# Nanobody mutations against a molybdopterin synthase sulfur carrier subunit

Target, the molybdopterin synthase sulfur carrier subunit from unclassified Gemmatimonadaceae: MTPSVKHRVQLFASWSDTLGPEVEVELPAGARVADLLETLETQAKSKSITPLPRPSVALNQRYAKPDAVLAAGDEIAIIPPVAGG

Starting nanobody, numbered sequentially along the chain: QVQLQESGGGLVQPGGSLRLSCAASGRTFGIDAMSWFRQAPGKEREFVAVALSERGMTFYADSVQGRFTVSRDDAKNTVYLQMNSLKPEDTAVYYCAISFELGGGGYKSYWGQGTQVTVSA

All structures and binding effects were predicted computationally, not measured.

## 1. Phe59Lys

The binder's Phe59, in CDR2, packed against target Ala58, Gln61, Ala77 and Ile79. Predicted binding was much weaker with lysine, and no reliable pose emerged. A flexible, charged chain probably suited this largely nonpolar patch poorly.

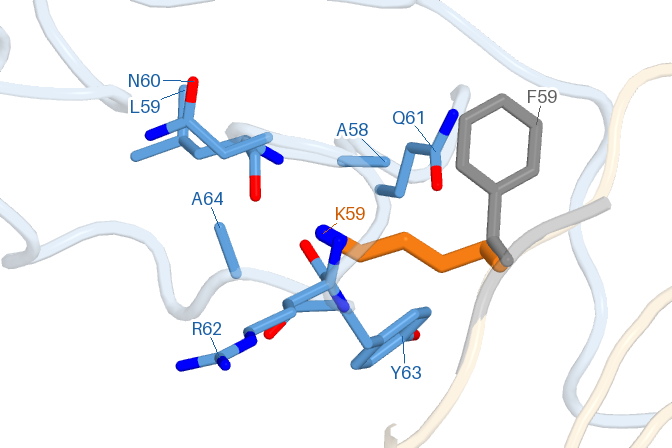
Phe59Lys overlaid on the earlier pose near target Ala58, Gln61 and Tyr63, with the old side chain gray, the new one orange and target residues blue. Throughout, dashed lines are the polar contacts of just the one model drawn; the description keeps to bonds found in a majority of the models.

## 2. Arg55Tyr and Glu101Asp

The binder's Arg55 (CDR2) hydrogen-bonded to the backbone of target Leu11 and Pro21 and lay against Phe12. Its Glu101 (CDR3) hydrogen-bonded to target Ser14 and touched Pro53. The pair was predicted to be deleterious, and the pose was uncertain. Tyrosine lacks arginine's multiple donors and aspartate has less reach, so either could have broken hydrogen bonds.

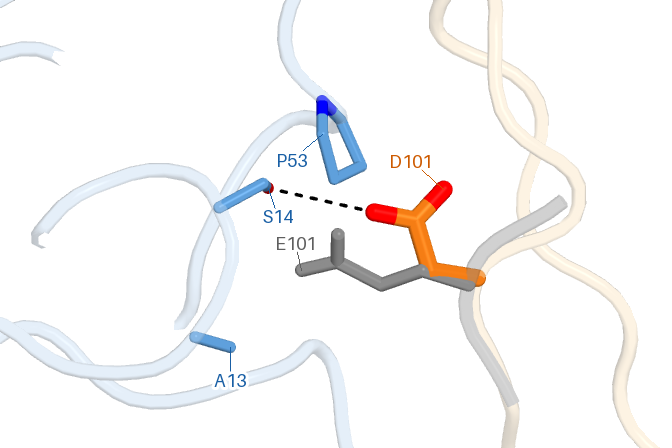
Glu101Asp with target Ala13, Ser14 and Pro53.

## 3. Leu52Pro

The binder's Leu52 (CDR2) sat against target Phe12, Ile79 and Pro80. Proline proved strongly deleterious in the prediction, leaving no dependable pose. Losing leucine's hydrophobic reach was a likely cause, perhaps compounded by backbone strain.

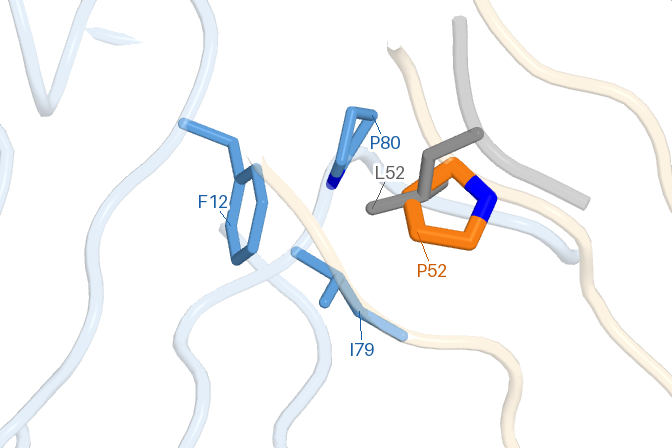
Leu52Pro overlaid on the earlier pose, with target Phe12, Ile79 and Pro80.

## 4. Arg55Gly and Tyr107Glu

Binder Arg55 bonded to the target backbone beside Phe12, while Tyr107 (CDR3) rested on target Pro81. Predicted binding fell sharply, and the binder could not be placed reliably. Glycine cannot replace arginine's side-chain bonds, though the glutamate may also have contributed.

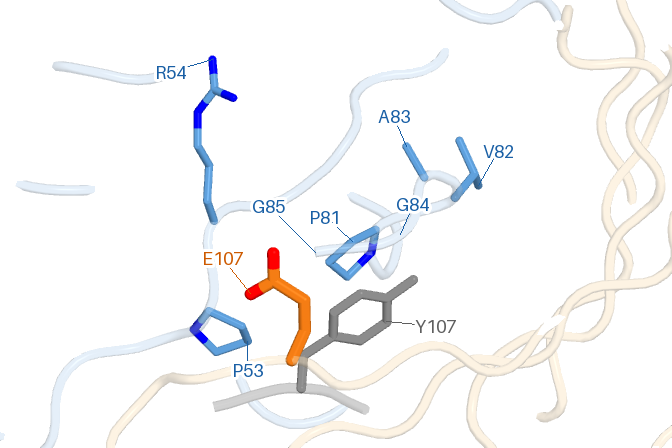
Tyr107Glu with target Pro53, Arg54 and Pro81 through Gly85.

## 5. Arg55Ile and Glu101Ser

These mutations replaced the binder's hydrogen-bond partners for target Leu11 and Pro21 (Arg55) and Ser14 (Glu101). The mutant had much weaker predicted binding and no trustworthy pose. Isoleucine's side chain cannot hydrogen-bond, and serine may have been too short.

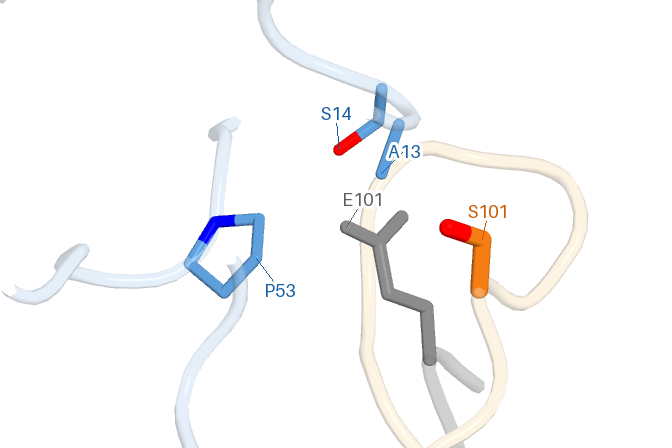
Glu101Ser with target Ala13, Ser14 and Pro53.

## 6. Ser99Phe and Glu101Asn

In the binder's CDR3, Ser99 only grazed target Pro81, while Glu101 engaged Ser14 and Pro53. Together the mutations were predicted to be deleterious. With the pose unresolved, crowding by the ring and loss of glutamate's bonds both remained possible. The starting design was still the running best.

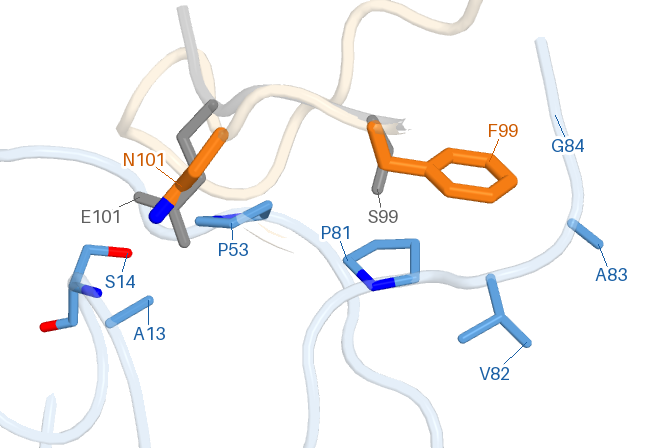
Ser99Phe and Glu101Asn overlaid on the earlier pose, near target Ser14, Pro53 and Pro81.

## 7. Met57Pro and Tyr107Asp

Binder Met57 (CDR2) packed on target Phe12, and Tyr107 on target Pro81. Predicted binding was far weaker, with no credible pose. Proline may have distorted CDR2 or uncovered Phe12, but this pair could not separate the two effects.

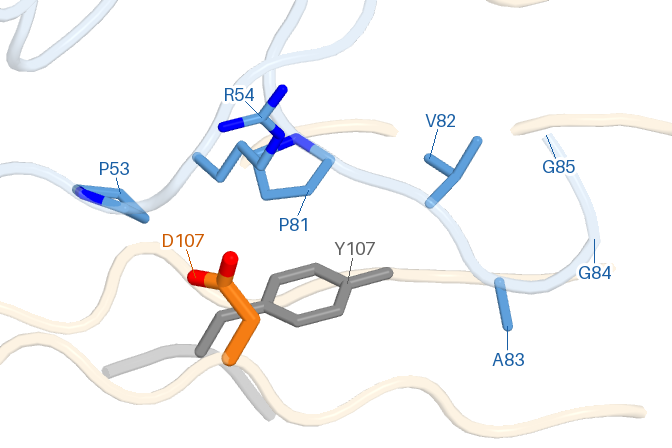
Tyr107Asp with target Pro53, Arg54 and Pro81 through Gly85.

## 8. Gly56Asn and Gly105Leu

Binder Gly56 (CDR2) had no stable target contact, and Gly105 (CDR3) shared a backbone hydrogen bond with target Pro51. Predicted binding was stronger, and this mutant became the running best.

Neither new residue touched the target consistently. Elsewhere, binder Thr58 gained hydrogen bonds to target Gln61, and Phe59 reached target Phe12. Binder Asp32 lost target Pro80, and Phe37 and Phe47 lost target Val82. Replacing flexible glycines may have reshaped the loops, but neither mutation could be credited alone.

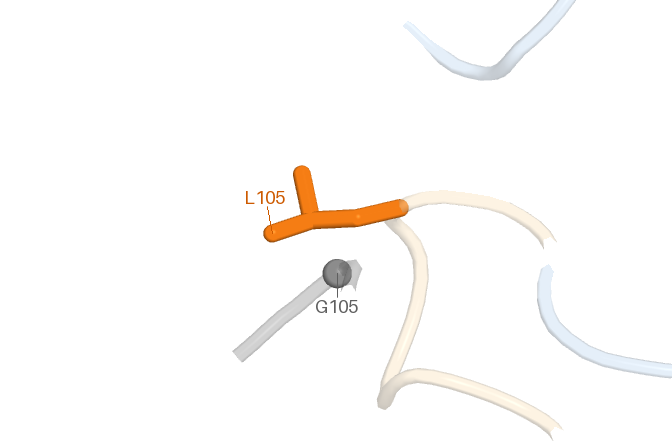
Gly105Leu, with the previous binder overlaid on the new pose and no target residue near enough to draw.

## 9. Leu52Asp and Glu54Pro

Binder Leu52 and Glu54 (CDR2) both touched target Phe12, and Glu54 also hydrogen-bonded to the backbone of target Ala13. The combination was predicted to be strongly deleterious and yielded no reliable pose. Aspartate probably made a poor neighbor for the ring, while proline could not supply glutamate's bond.

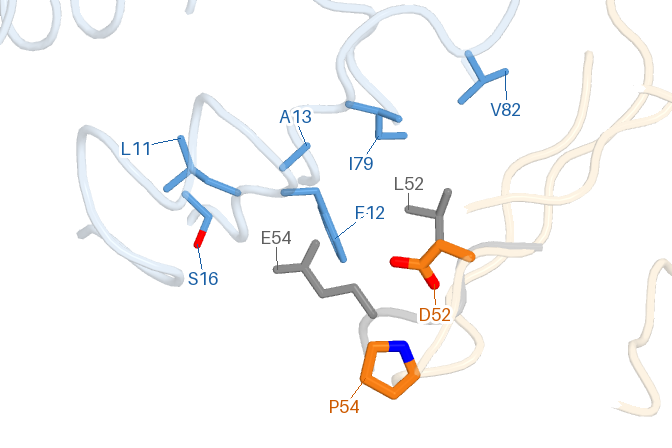
Leu52Asp and Glu54Pro overlaid on the earlier pose, near target Leu11, Phe12, Ala13 and Ile79.

## 10. Tyr107Asp

In the running best, binder Tyr107 lay across target Pro80, Pro81 and Val82. Aspartate made predicted binding much stronger and was carried forward.

Asp107 itself made no lasting contact. Binder Phe37 and Phe47 regained target Val82, and Leu102 picked up target Ala13 as Glu101 lost it. Removing the bulky ring plausibly let the target's tail settle against the framework. This cast suspicion on Met57Pro in mutant 7, although the background there differed.

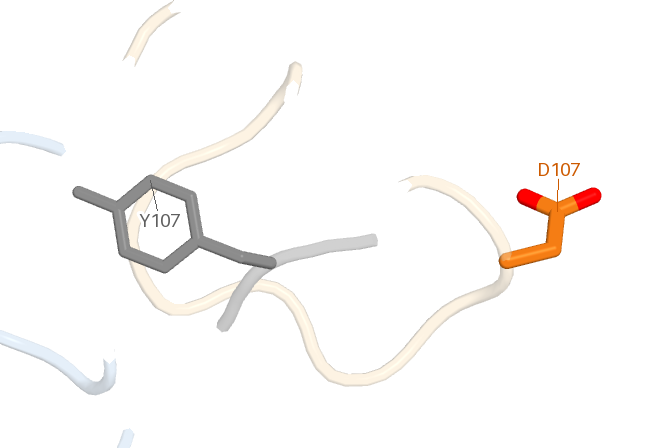
Tyr107Asp, with the previous binder overlaid on the new pose and no target residue within drawing range.

## 11. Ser35Gly and Leu102Trp

Binder Ser35 (CDR1) brushed target Val82 and Ala83, and Leu102 (CDR3) packed on target Ala13, Pro80 and Val82. Predicted binding weakened greatly.

Gly35 had no regular contact. Trp102 spread across target Phe12, Trp15, Pro53, Ile79 and their neighbors, and bonded to the Arg54 backbone. However, binder Phe37 and Val50 lost target Val82, and Phe59 lost target Phe12. The large ring may have gained its contacts at the expense of more useful ones.

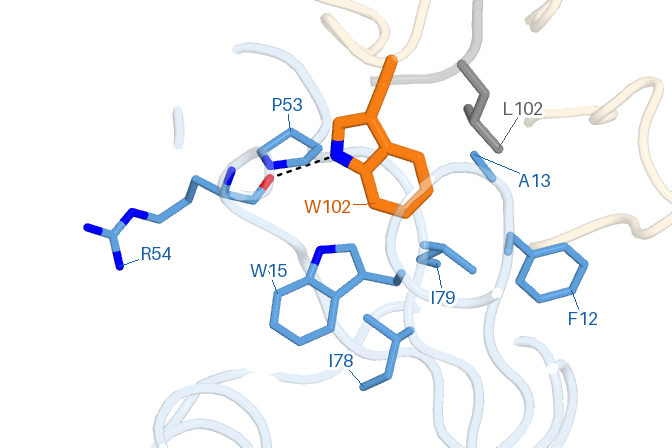
Leu102Trp with target Phe12, Ala13, Trp15, Pro53, Arg54 and Ile79.

## 12. Phe59Thr and Gly103Leu

Binder Phe59 now covered target Phe12, Ala58, Gln61, Tyr63, Ala77 and Ile79. Gly103 (CDR3) shared a backbone hydrogen bond with target Pro81. The prediction for this pair was strongly deleterious.

Thr59 stayed near target Ala58, Gln61 and Tyr63 but missed Phe12, Ala77 and Ile79. Leu103 lost the Pro81 bond, and binder Thr58 lost its bonds to target Gln61. Both the smaller side chain at 59 and the added bulk at 103 were plausible causes.

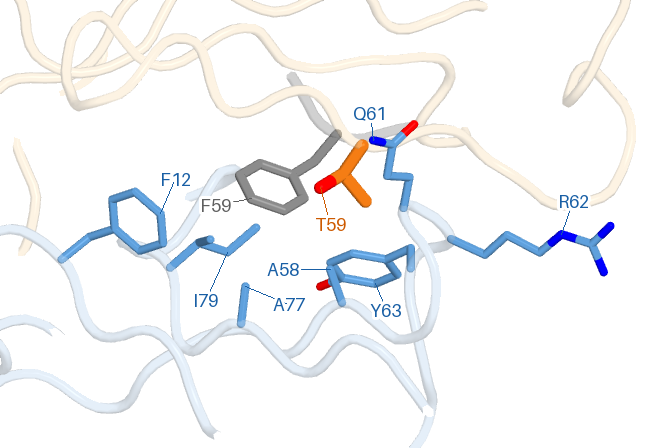
Phe59Thr with target Phe12, Ala58, Gln61, Tyr63, Ala77 and Ile79.

## 13. Leu52Gly and Ser99His

Binder Leu52 packed on target Phe12, while Ser99 lightly touched target Val82. Much weaker binding was predicted, without a dependable pose. Glycine removed the hydrophobic side chain, and histidine may have crowded the target's tail.

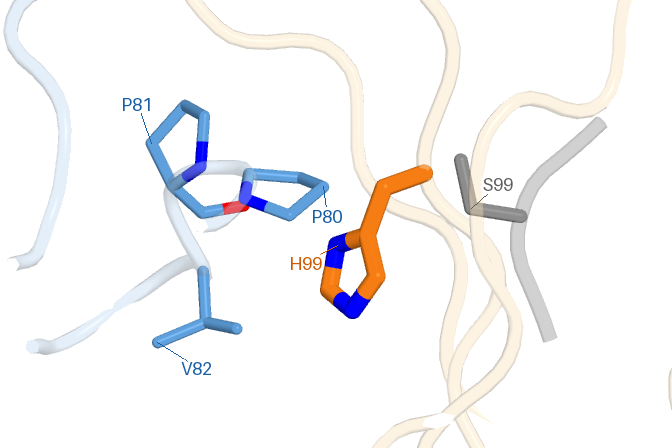
Ser99His with target Pro80, Pro81 and Val82.

## 14. Leu102Met and Leu105Gly

Binder Leu102 contacted target Ala13, Pro80 and Val82, whereas Leu105 had no consistent partner. The pair was predicted to be beneficial and became the running best.

Met102 kept the same partners, and the restored Gly105 just reached target Gly84. These contacts did little to explain the gain, though added flexibility at either position may have eased the fit.

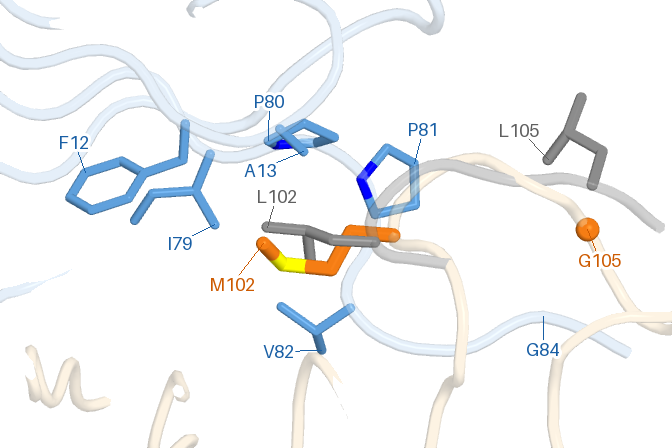
Leu102Met and Leu105Gly near target Ala13, Pro80, Val82 and Gly84.

## 15. Phe59Ser and Gly103Val

Binder Phe59 filled the patch around target Ala58 and Ile79, and Gly103 bonded to the target's Pro81 backbone. Predicted binding dropped steeply.

The pose shifted. Ser59 hydrogen-bonded to the backbone of target Gln61 and Tyr63, Val103 lost contact, and binder Thr58 again released target Gln61. The new bonds apparently could not offset the lost packing and the missing Pro81 bond.

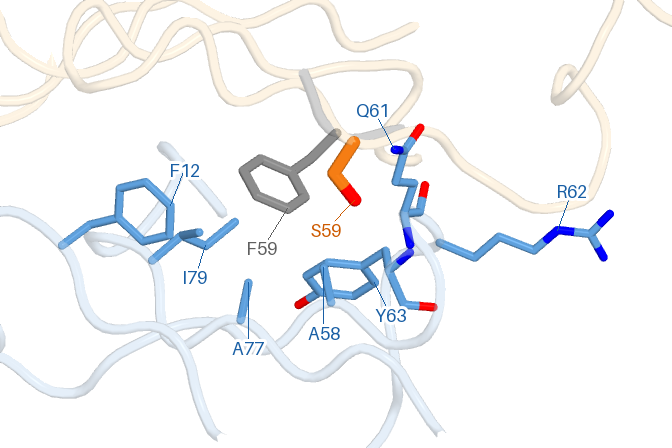
Phe59Ser with target Phe12, Ala58, Gln61, Tyr63, Ala77 and Ile79.

## 16. Gly103Ala and Ser109Leu

In the binder's CDR3, Gly103 bonded to target Pro81, and Ser109 touched target Gly84 and hydrogen-bonded to its backbone. The mutations were predicted to be highly deleterious, and the pose was indeterminate. Leucine lacks serine's hydroxyl, and even a methyl at 103 may have disturbed the loop.

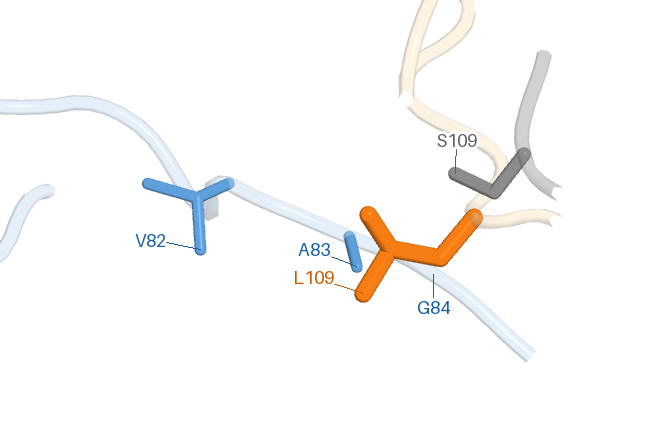
Ser109Leu overlaid on the earlier pose, with target Val82, Ala83 and Gly84.

## 17. Thr58Asn and Phe59Tyr

Binder Thr58 (CDR2) hydrogen-bonded to target Gln61, beside the broad patch under Phe59. Predicted binding was much weaker, and no convincing pose formed. Although both changes were conservative, asparagine may have misaligned the bonds, or tyrosine's hydroxyl may have met nonpolar surface.

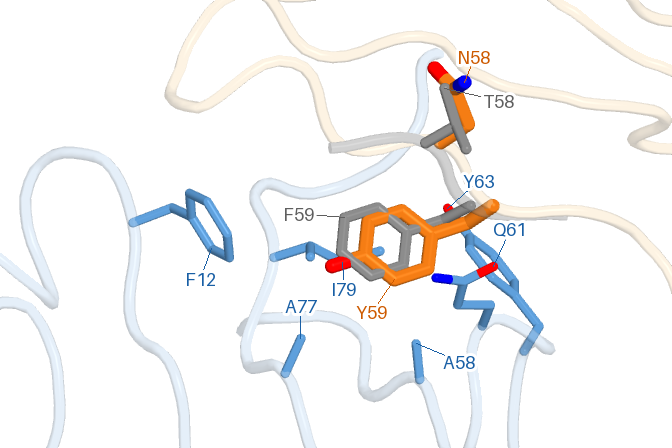
Thr58Asn and Phe59Tyr with target Phe12, Ala58, Gln61, Tyr63, Ala77 and Ile79.

## 18. Val50Thr and Gly105Ser

Binder Val50 (CDR2) packed on target Val82, and Gly105 skimmed target Gly84. This mutant was predicted to be strongly deleterious.

Thr50 only grazed target Tyr63 and Val82, and Ser105 had no stable contact. Binder Ala33 gained target Val82, but Ser109 stopped packing on target Gly84 and Trp111 lost its bond there. A hydroxyl beside Val82, or a changed CDR3 shape, may have loosened the hold on the tail.

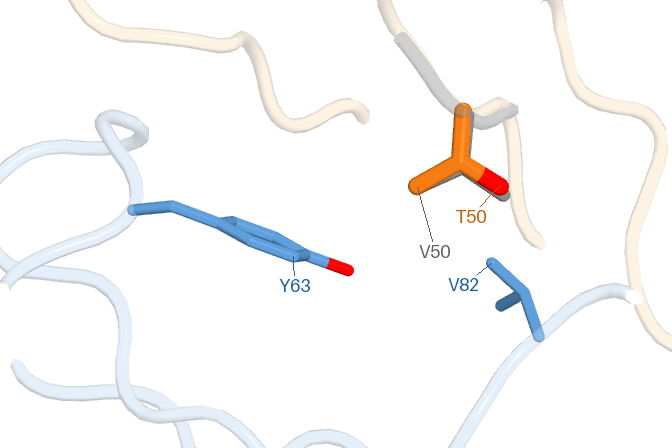
Val50Thr with target Tyr63 and Val82.

## The final design

Mutant 14 was the best overall, carrying Gly56Asn, Leu102Met and Tyr107Asp. Its predicted binding was much stronger than that of the starting design, and its interface was modelled with confidence.

Final sequence: QVQLQESGGGLVQPGGSLRLSCAASGRTFGIDAMSWFRQAPGKEREFVAVALSERNMTFYADSVQGRFTVSRDDAKNTVYLQMNSLKPEDTAVYYCAISFEMGGGGDKSYWGQGTQVTVSA

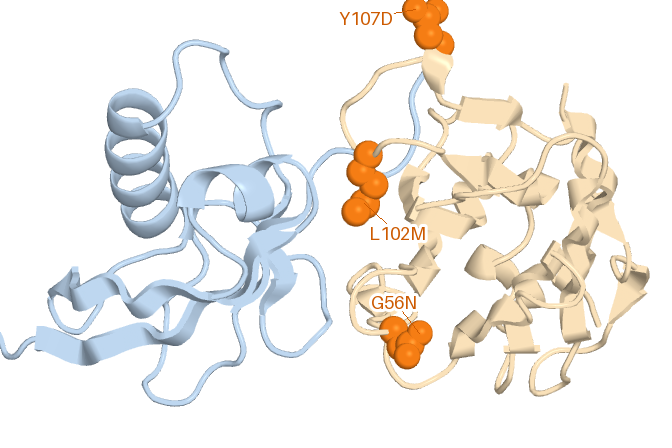
The final complex, with the target pale blue, the binder pale orange and side chains that differ from the start as orange spheres.

## What the predictions favored

The predictions favored hydrophobic CDR2 side chains around target Phe12. Binder Phe59, which also covered target Ala58, Tyr63, Ala77 and Ile79, and Leu52 had the clearest support, since replacing either alone was strongly deleterious. Binder Met57 added packing, while Glu54 and Arg55 combined packing with hydrogen bonds to the target backbone. Nearby, binder Thr58 bonded to target Gln61, the Tyr60 backbone paired with target Gln61 and Tyr63, and Asp62 formed a salt bridge with target Arg62.

The target's tail was best served by nonpolar residues around Val82: binder Phe37, Phe47, Val50 and Met102. Its backbone took hydrogen bonds from binder Gly103 at Pro81, and from Ser109 and Trp111 at Gly84. At binder position 107, a small aspartate clear of the target was preferred to tyrosine, the only gain traced to a single mutation.

The predictions disfavored proline in CDR2 and small or polar replacements at binder positions 52 and 59. On evidence from paired mutations only, they also argued against replacing Arg55 or Gly103, adding rings at 99 or 102, and making position 50 polar. Extra contacts did not ensure stronger predicted binding when the packing on target Phe12 and Val82 suffered.